Side-chain swaps in a minibinder against orotate phosphoribosyltransferase

A strand tyrosine, grouped with a phenylalanine and a valine, marked the binding site on orotate phosphoribosyltransferase from Candidatus Marsarchaeota. None of these binders was made or assayed; all structures and binding effects were computed.

Target sequence: MEIAKRLYQQGAIVFGSFTLNSGIKSPVYLDLRVLPSYPDVFRELVELSLKRLHELNFDTLAGVATGGLPWASVISYALSKPLVYVREESKEHGRRSLVEGALKGGESVLVVDDVATTGSSLAKAVDVLRSARCVVNYAFVIVDREQGALELLRSKRVQLLRLFTLKEILSSLCTQENPRDVQLKAKEALTWLKTEPLGVKEM

Starting binder sequence: MTVEEMLAFVNSQNGPNIAQARNILRAILAAESGDGDDDDGDSDRPTMDPEVALEQFLTPEQLEALRRLQ

Here is the predicted structure of the unmutated complex.
Amino acid sequence: MEIAKRLYQQGAIVFGSFTLNSGIKSPVYLDLRVLPSYPDVFRELVELSLKRLHELNFDTLAGVATGGLPWASVISYALSKPLVYVREESKEHGRRSLVEGALKGGESVLVVDDVATTGSSLAKAVDVLRSARCVVNYAFVIVDREQGALELLRSKRVQLLRLFTLKEILSSLCTQENPRDVQLKAKEALTWLKTEPLGVKEM
Amino acid sequence: MTVEEMLAFVNSQNGPNIAQARNILRAILAAESGDGDDDDGDSDRPTMDPEVALEQFLTPEQLEALRRLQ
Repeated sequence: MEIAKRLYQQGAIVFGSFTLNSGIKSPVYLDLRVLPSYPDVFRELVELSLKRLHELNFDTLAGVATGGLPWASVISYALSKPLVYVREESKEHGRRSLVEGALKGGESVLVVDDVATTGSSLAKAVDVLRSARCVVNYAFVIVDREQGALELLRSKRVQLLRLFTLKEILSSLCTQENPRDVQLKAKEALTWLKTEPLGVKEM
Repeated sequence: MTVEEMLAFVNSQNGPNIAQARNILRAILAAESGDGDDDDGDSDRPTMDPEVALEQFLTPEQLEALRRLQ
């Protein structure tokens, strides 16, 4: 997969030893927020996204702020579909999600983000859109990290669509066309990803 | 040394892993500023010592040069 090599070269995938904000210790960091700064790979991923989405039946896009906004915006423009976005608002009594933009009620909404990990941001977006009387059957991400989002969204009767899984990206980086040190780091990350910290059985 | 000063150093360097080093430092800086849009795990950022993060990407010569600036 040529995309995986470009993601690595542009630094969207970084191998190492990381302590993440969630407390997870991970051999791989994934950050797609840099990709709009690289027009060639950004365009290619948008084109793949459009190919995936152009026959999907929905009325309106909702981008999840902030990582989802560049993708949702370009897809909205290319498909001539209305766009809203979902953001977090900090309040004295906790966090809540808000929709920015115009909704009439009754629209079928596609929720868009760049990465799905646990799916909690997507699930919150689904909930707030349904509270605004929208129908949400689908969510779309560029990369699914396979850390619970598919199951969470299924439990909310939402189908998660994705261009790639983290497993697919790492598997591609293990191939002979990549430098040996990259192959070894990708293999280590694949082994880590297949561990069952989430209680999910793969067999 | 601040994360911004480390970024300036990294931006002055060349090498195969400099893009990765830059992206990790920017992610740490973003986490410190609290401008993330999701802290529930979907946009999970590194929350670690930036020098420890950089040590994984810099050559020994680059790391020595960085430490001489401190």

The 70-residue binder set its second and third helices against target Val14, Phe18 and Tyr29, while the long connecting loop reached the target loops around Asn21 and Thr118. Each design was built on the running best and compared with it.

Asn23Thr came out ahead in the prediction. The asparagine, in helix 2, had hydrogen-bonded to the backbone of target Gln10 and Gly11. Threonine kept the Gly11 bond and packed against target Val14 and Tyr29, probably because its methyl group suited that hydrophobic surface. The swap was kept.

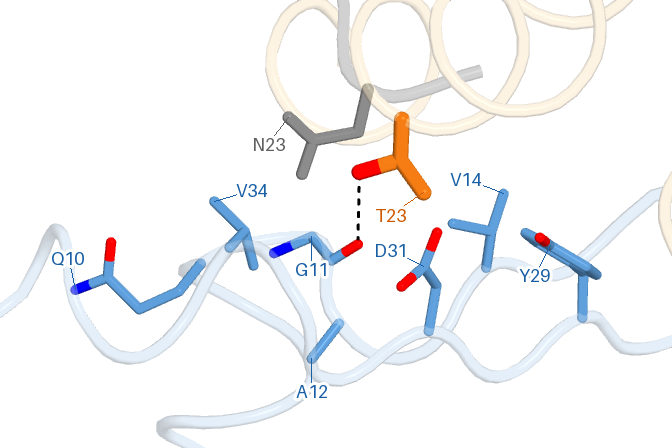
Asn23Thr, with the old side chain gray, the new one orange, and target residues including Gly11, Val14 and Tyr29 blue. Throughout, dashed lines are the polar contacts of just the one model drawn; the text follows the consensus of the predictions, so the two can differ.

Asp44Glu left predicted binding about the same and was dropped. The longer loop side chain still touched target Leu20 and hydrogen-bonded to Ser22, but gave up the aspartate's bonds to the Asn21 and Ser22 backbone, apparently at little cost.

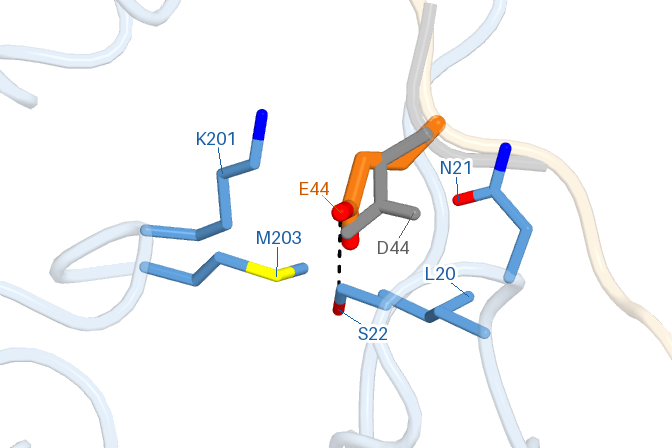
Asp44Glu beside target Leu20, Asn21 and Ser22.

Ala19Pro/Asp39His/Ser43Arg was computed to be favorable. In helix 2, proline rested on target Gln10, which alanine had only grazed, while loop residue 39 stayed peripheral. Serine 43 had made little contact, but arginine formed salt bridges with target Asp113 and Asp114, perhaps outweighing its proximity to the target's positive Arg33. All three swaps were carried forward, their separate contributions unknown.

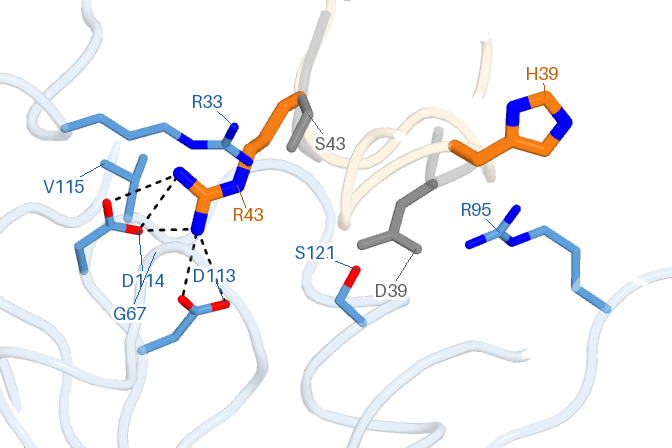
Asp39His and Ser43Arg with target Arg33, Arg95, Asp113 and Asp114.

Glu55Ala was predicted to be harmless but offered no gain, and was not kept. Neither side chain at this helix 3 position made lasting contact with the target.

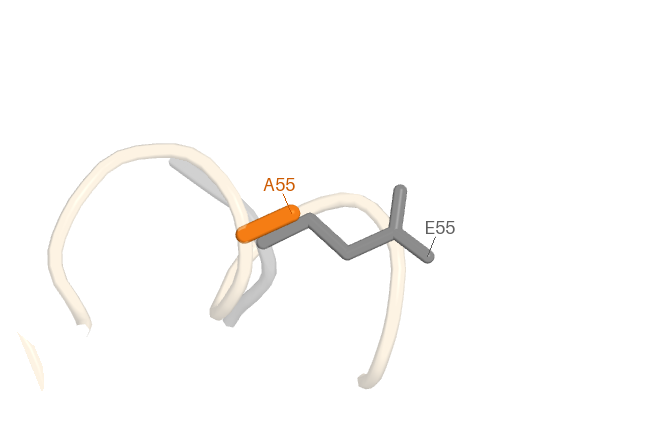
Glu55Ala, with no target residue near enough to be drawn.

With Asp37Leu/Asp42Pro/Arg45Ser, predicted binding was weaker. In the binder loop, Asp37 had paired with target Arg33, and Asp42 had hydrogen-bonded to target Thr117, Thr118 and Gly119. Neither replacement held a contact, whereas Ser45 preserved the backbone bond to target Asn21. Losing one or both aspartates was the likely cost.

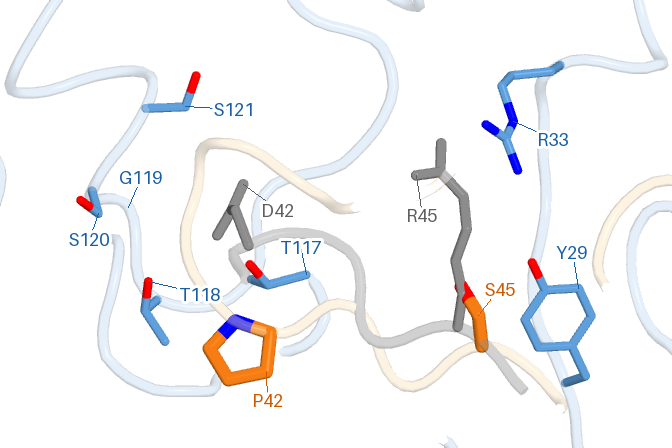
Asp42Pro and Arg45Ser with target Arg33, Thr117, Thr118 and Gly119.

Asp38Arg/Arg43Gln/Asp44Ile came out behind in the prediction. Loop position 38 stayed clear of the target. Gln43 traded the salt bridges to target Asp113 and Asp114 for a backbone bond to Asn21, and Ile44 traded hydrogen bonds for packing against target Phe18, Leu20 and Tyr29. The new contacts seemingly did not repay the polar ones lost.

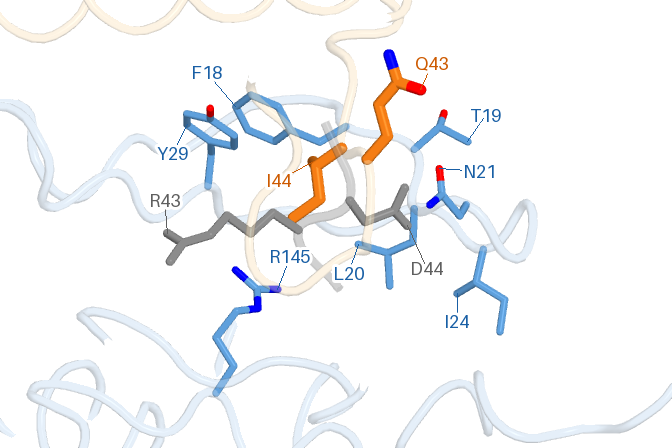
Arg43Gln and Asp44Ile near target Phe18, Leu20, Asn21 and Tyr29.

Asp37Glu/Asp44Leu/Met48Glu was computed to be neutral and was set aside. The loop lost the salt bridge from position 37 to target Arg33 and the methionine's contact with target Phe18. Leu44 left target Asn21 and Ser22 for Phe18 and Tyr29. Gains may have balanced losses, although the binder also shifted on the target.

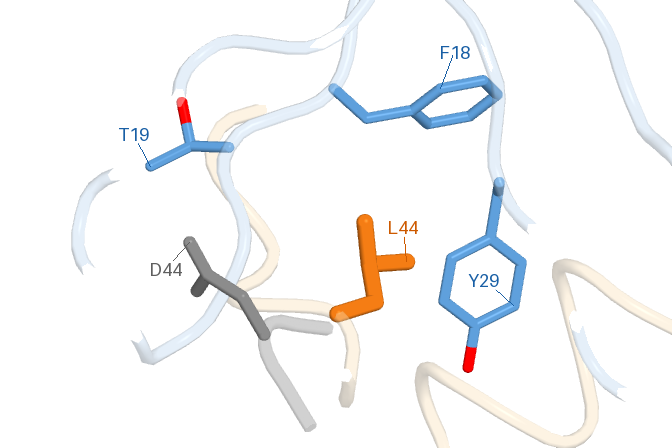
Asp44Leu with target Phe18, Thr19 and Tyr29, the old binder overlaid on the new pose.

Gly34Arg/Asp38Ile/Arg43Lys was expected to hurt. Arg34 only brushed the target, and Lys43 retained the salt bridges to target Asp113 and Asp114. Previously free, loop position 38 now lay against target residues including Val64, Val86 and Glu88. These mostly added contacts did not explain the result.

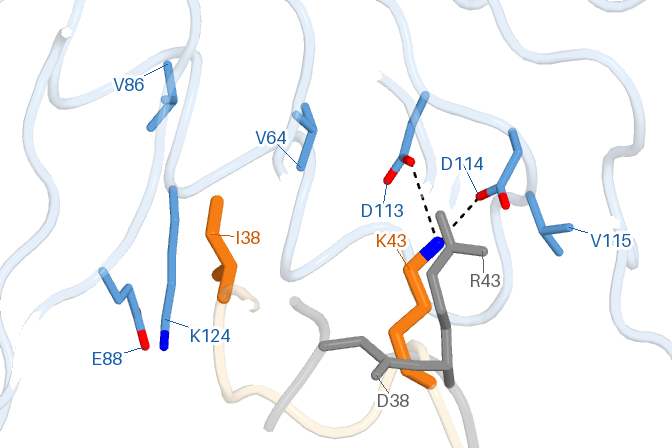
Asp38Ile and Arg43Lys with target Val64, Val86, Asp113 and Asp114, the old binder overlaid on the new pose.

Predicted binding was far weaker with Pro19His/Asp42His/Asp44Val. His19 met target Gln10 as proline had. His42 bonded to target Ser120 in place of the network at Thr117 through Gly119, and Val44 touched target Leu20 without the hydrogen bonds to Asn21 and Ser22. Releasing both polar attachments of the loop together may account for the size of the drop.

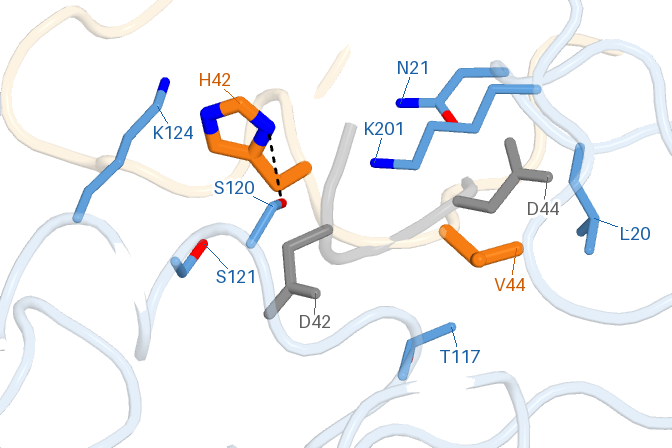
Asp42His and Asp44Val with target Leu20, Asn21, Thr117 and Ser120.

His39Asp/Pro46Val/Gln56Tyr was computed to be unfavorable. Position 39 remained marginal, and loop position 46 moved from target Leu20 to Phe18 while keeping Tyr29. In helix 3, tyrosine lost the glutamine's hydrogen bond to the target Ser17 backbone, and binder Asp44 also let go of target Ser22. Either loss could have contributed.

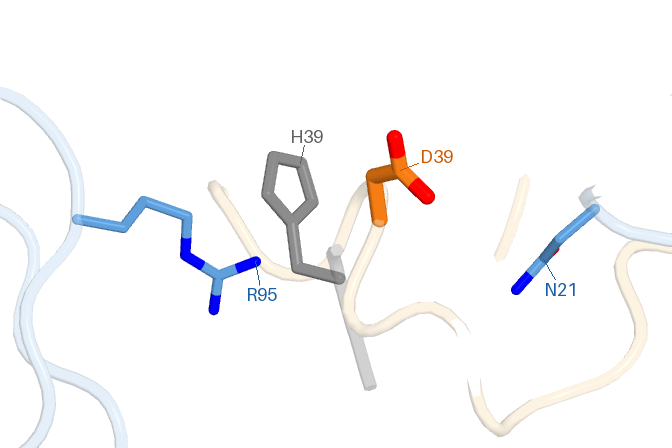
His39Asp with target Asn21 and Arg95.

Ile24Lys was predicted to be very harmful. From helix 2, isoleucine had nestled among target Val14, Phe18 and Tyr29; lysine reached only Phe18, and the binder shifted. A flexible, charged side chain was presumably a poor match for this hydrophobic cluster.

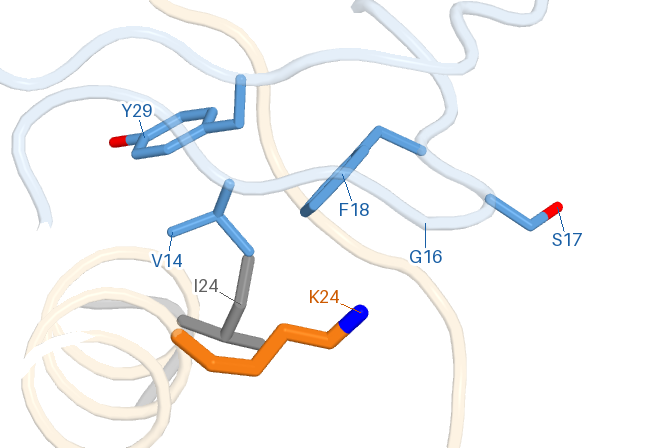
Ile24Lys with target Val14, Phe18 and Tyr29.

Ala30Glu came out level in the prediction and was not adopted. Where alanine in helix 2 had made no lasting contact, glutamate formed a salt bridge with target Arg33. Such pairs often gain little, since both charges must shed water to meet.

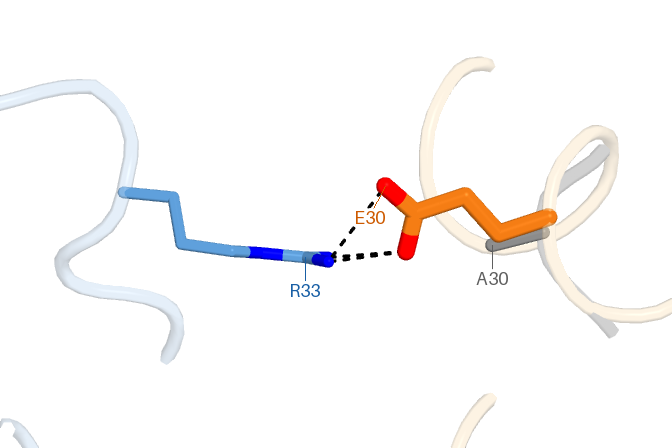
Ala30Glu beside target Arg33.

Ile24Thr/Pro46Val/Gln56Glu was expected to hurt. The smaller, more polar Thr24 only skimmed target Val14 and Phe18, and both it and Val46 lost target Tyr29. Glu56, lacking an amide donor, made no bond to the target Ser17 backbone. Thinner cover of the hydrophobic cluster was one plausible cause.

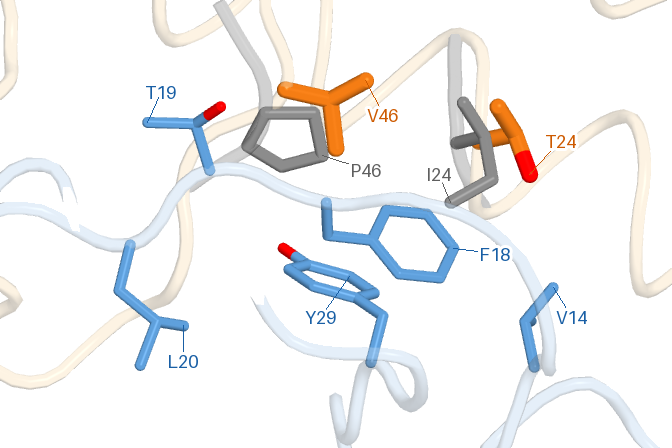
Ile24Thr and Pro46Val with target Val14, Phe18, Leu20 and Tyr29.

With Gln20His/Asp44Glu/Pro46Ile, predicted binding was stronger. In helix 2, His20 reproduced the glutamine's contacts with target Tyr8 and Val14. Glu44 left target Asn21 and Ser22 for a salt bridge with Arg145 and a bond from its own backbone to Tyr29. Ile46 exchanged target Leu20 for Phe18 while keeping Tyr29, and binder Arg26 gained a salt bridge with target Asp31. Asp44Glu alone had been neutral earlier, so any benefit from it probably depended on its neighbors. This design became the running best.

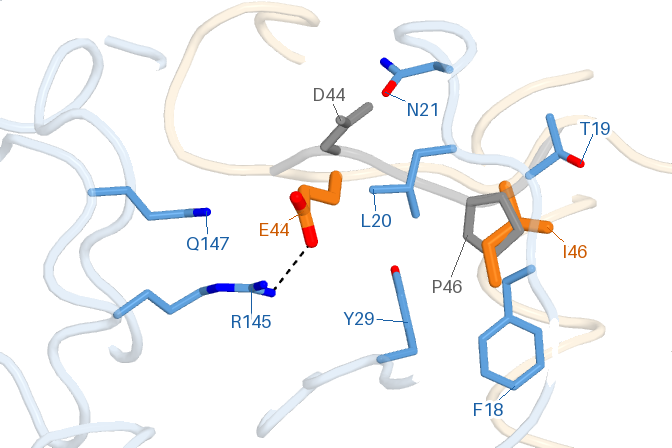
Asp44Glu and Pro46Ile with target Phe18, Leu20, Tyr29 and Arg145.

Arg43Ser/Ile46Val/Gln56Phe came out behind in the prediction. The arginine, by now lying against target Arg33 without its earlier salt bridges, gave way to a serine with no stable contact. Val46 still met target Phe18 and Tyr29. Phe56 touched target Gly16 instead of bonding to Ser17, and binder Phe57 lost target Phe18, suggesting a looser hold by helix 3.

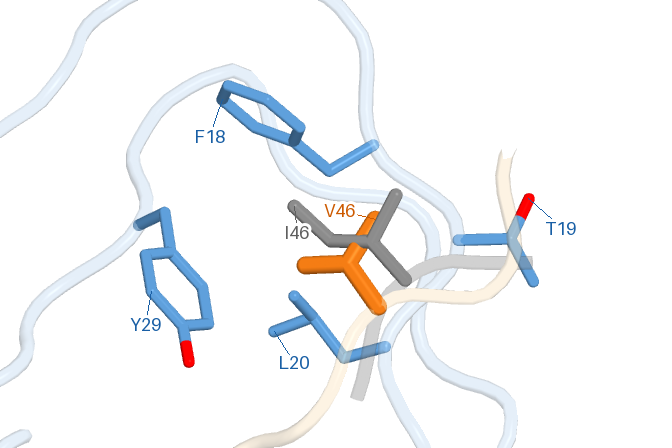
Ile46Val with target Phe18, Leu20 and Tyr29.

Asp37Tyr/Asp40Lys/Asp42Leu was predicted to be harmful. Loop position 37, lately almost free, gained contact with target Arg33, and position 40 stayed unengaged. Leu42 lost every bond to target Thr117, Thr118 and Gly119, the likeliest reason for the decline.

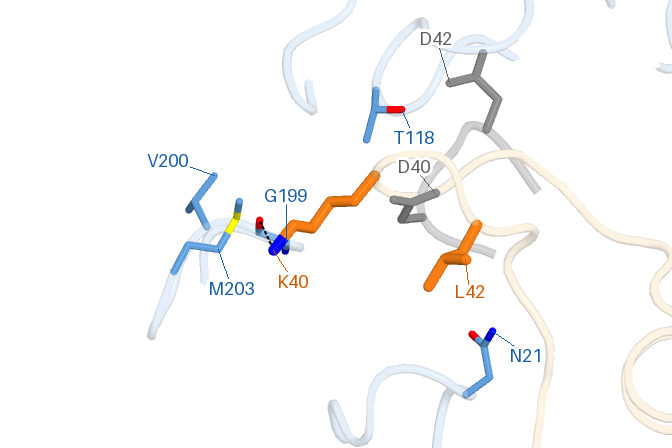
Asp40Lys and Asp42Leu with target Asn21 and Thr118, the old binder overlaid on the new pose.

The best design overall carried Ala19Pro/Gln20His/Asn23Thr/Asp39His/Ser43Arg/Asp44Glu/Pro46Ile. It came out far ahead of the start in the prediction, with a confidently modelled interface.

Final binder sequence: MTVEEMLAFVNSQNGPNIPHARTILRAILAAESGDGDDHDGDRERITMDPEVALEQFLTPEQLEALRRLQ

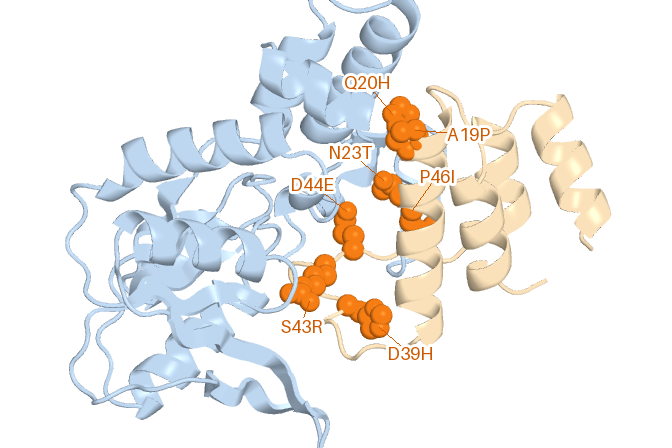
The final complex, with the target pale blue, the binder pale orange and the changed side chains as orange spheres.

The predictions favored close hydrophobic cover of target Val14, Phe18 and Tyr29. Single swaps supported binder Thr23 and Ile24, while Ile46, Met48 and Phe57 completed the packing. Designs also fared better keeping binder Asp42, whose carboxylate likely suited the backbone amides around target Thr118, along with Arg43 in the loop and Gln56 as a donor to target Ser17. Every design replacing one of these three fell behind, though always with other swaps present. Binder positions 30 and 55 tolerated the swaps tried, and position 44 accepted either acid. The predictions argued against a charged or small polar residue at binder position 24, and against trading the hydrogen bonds at 42 and 56 for bulk.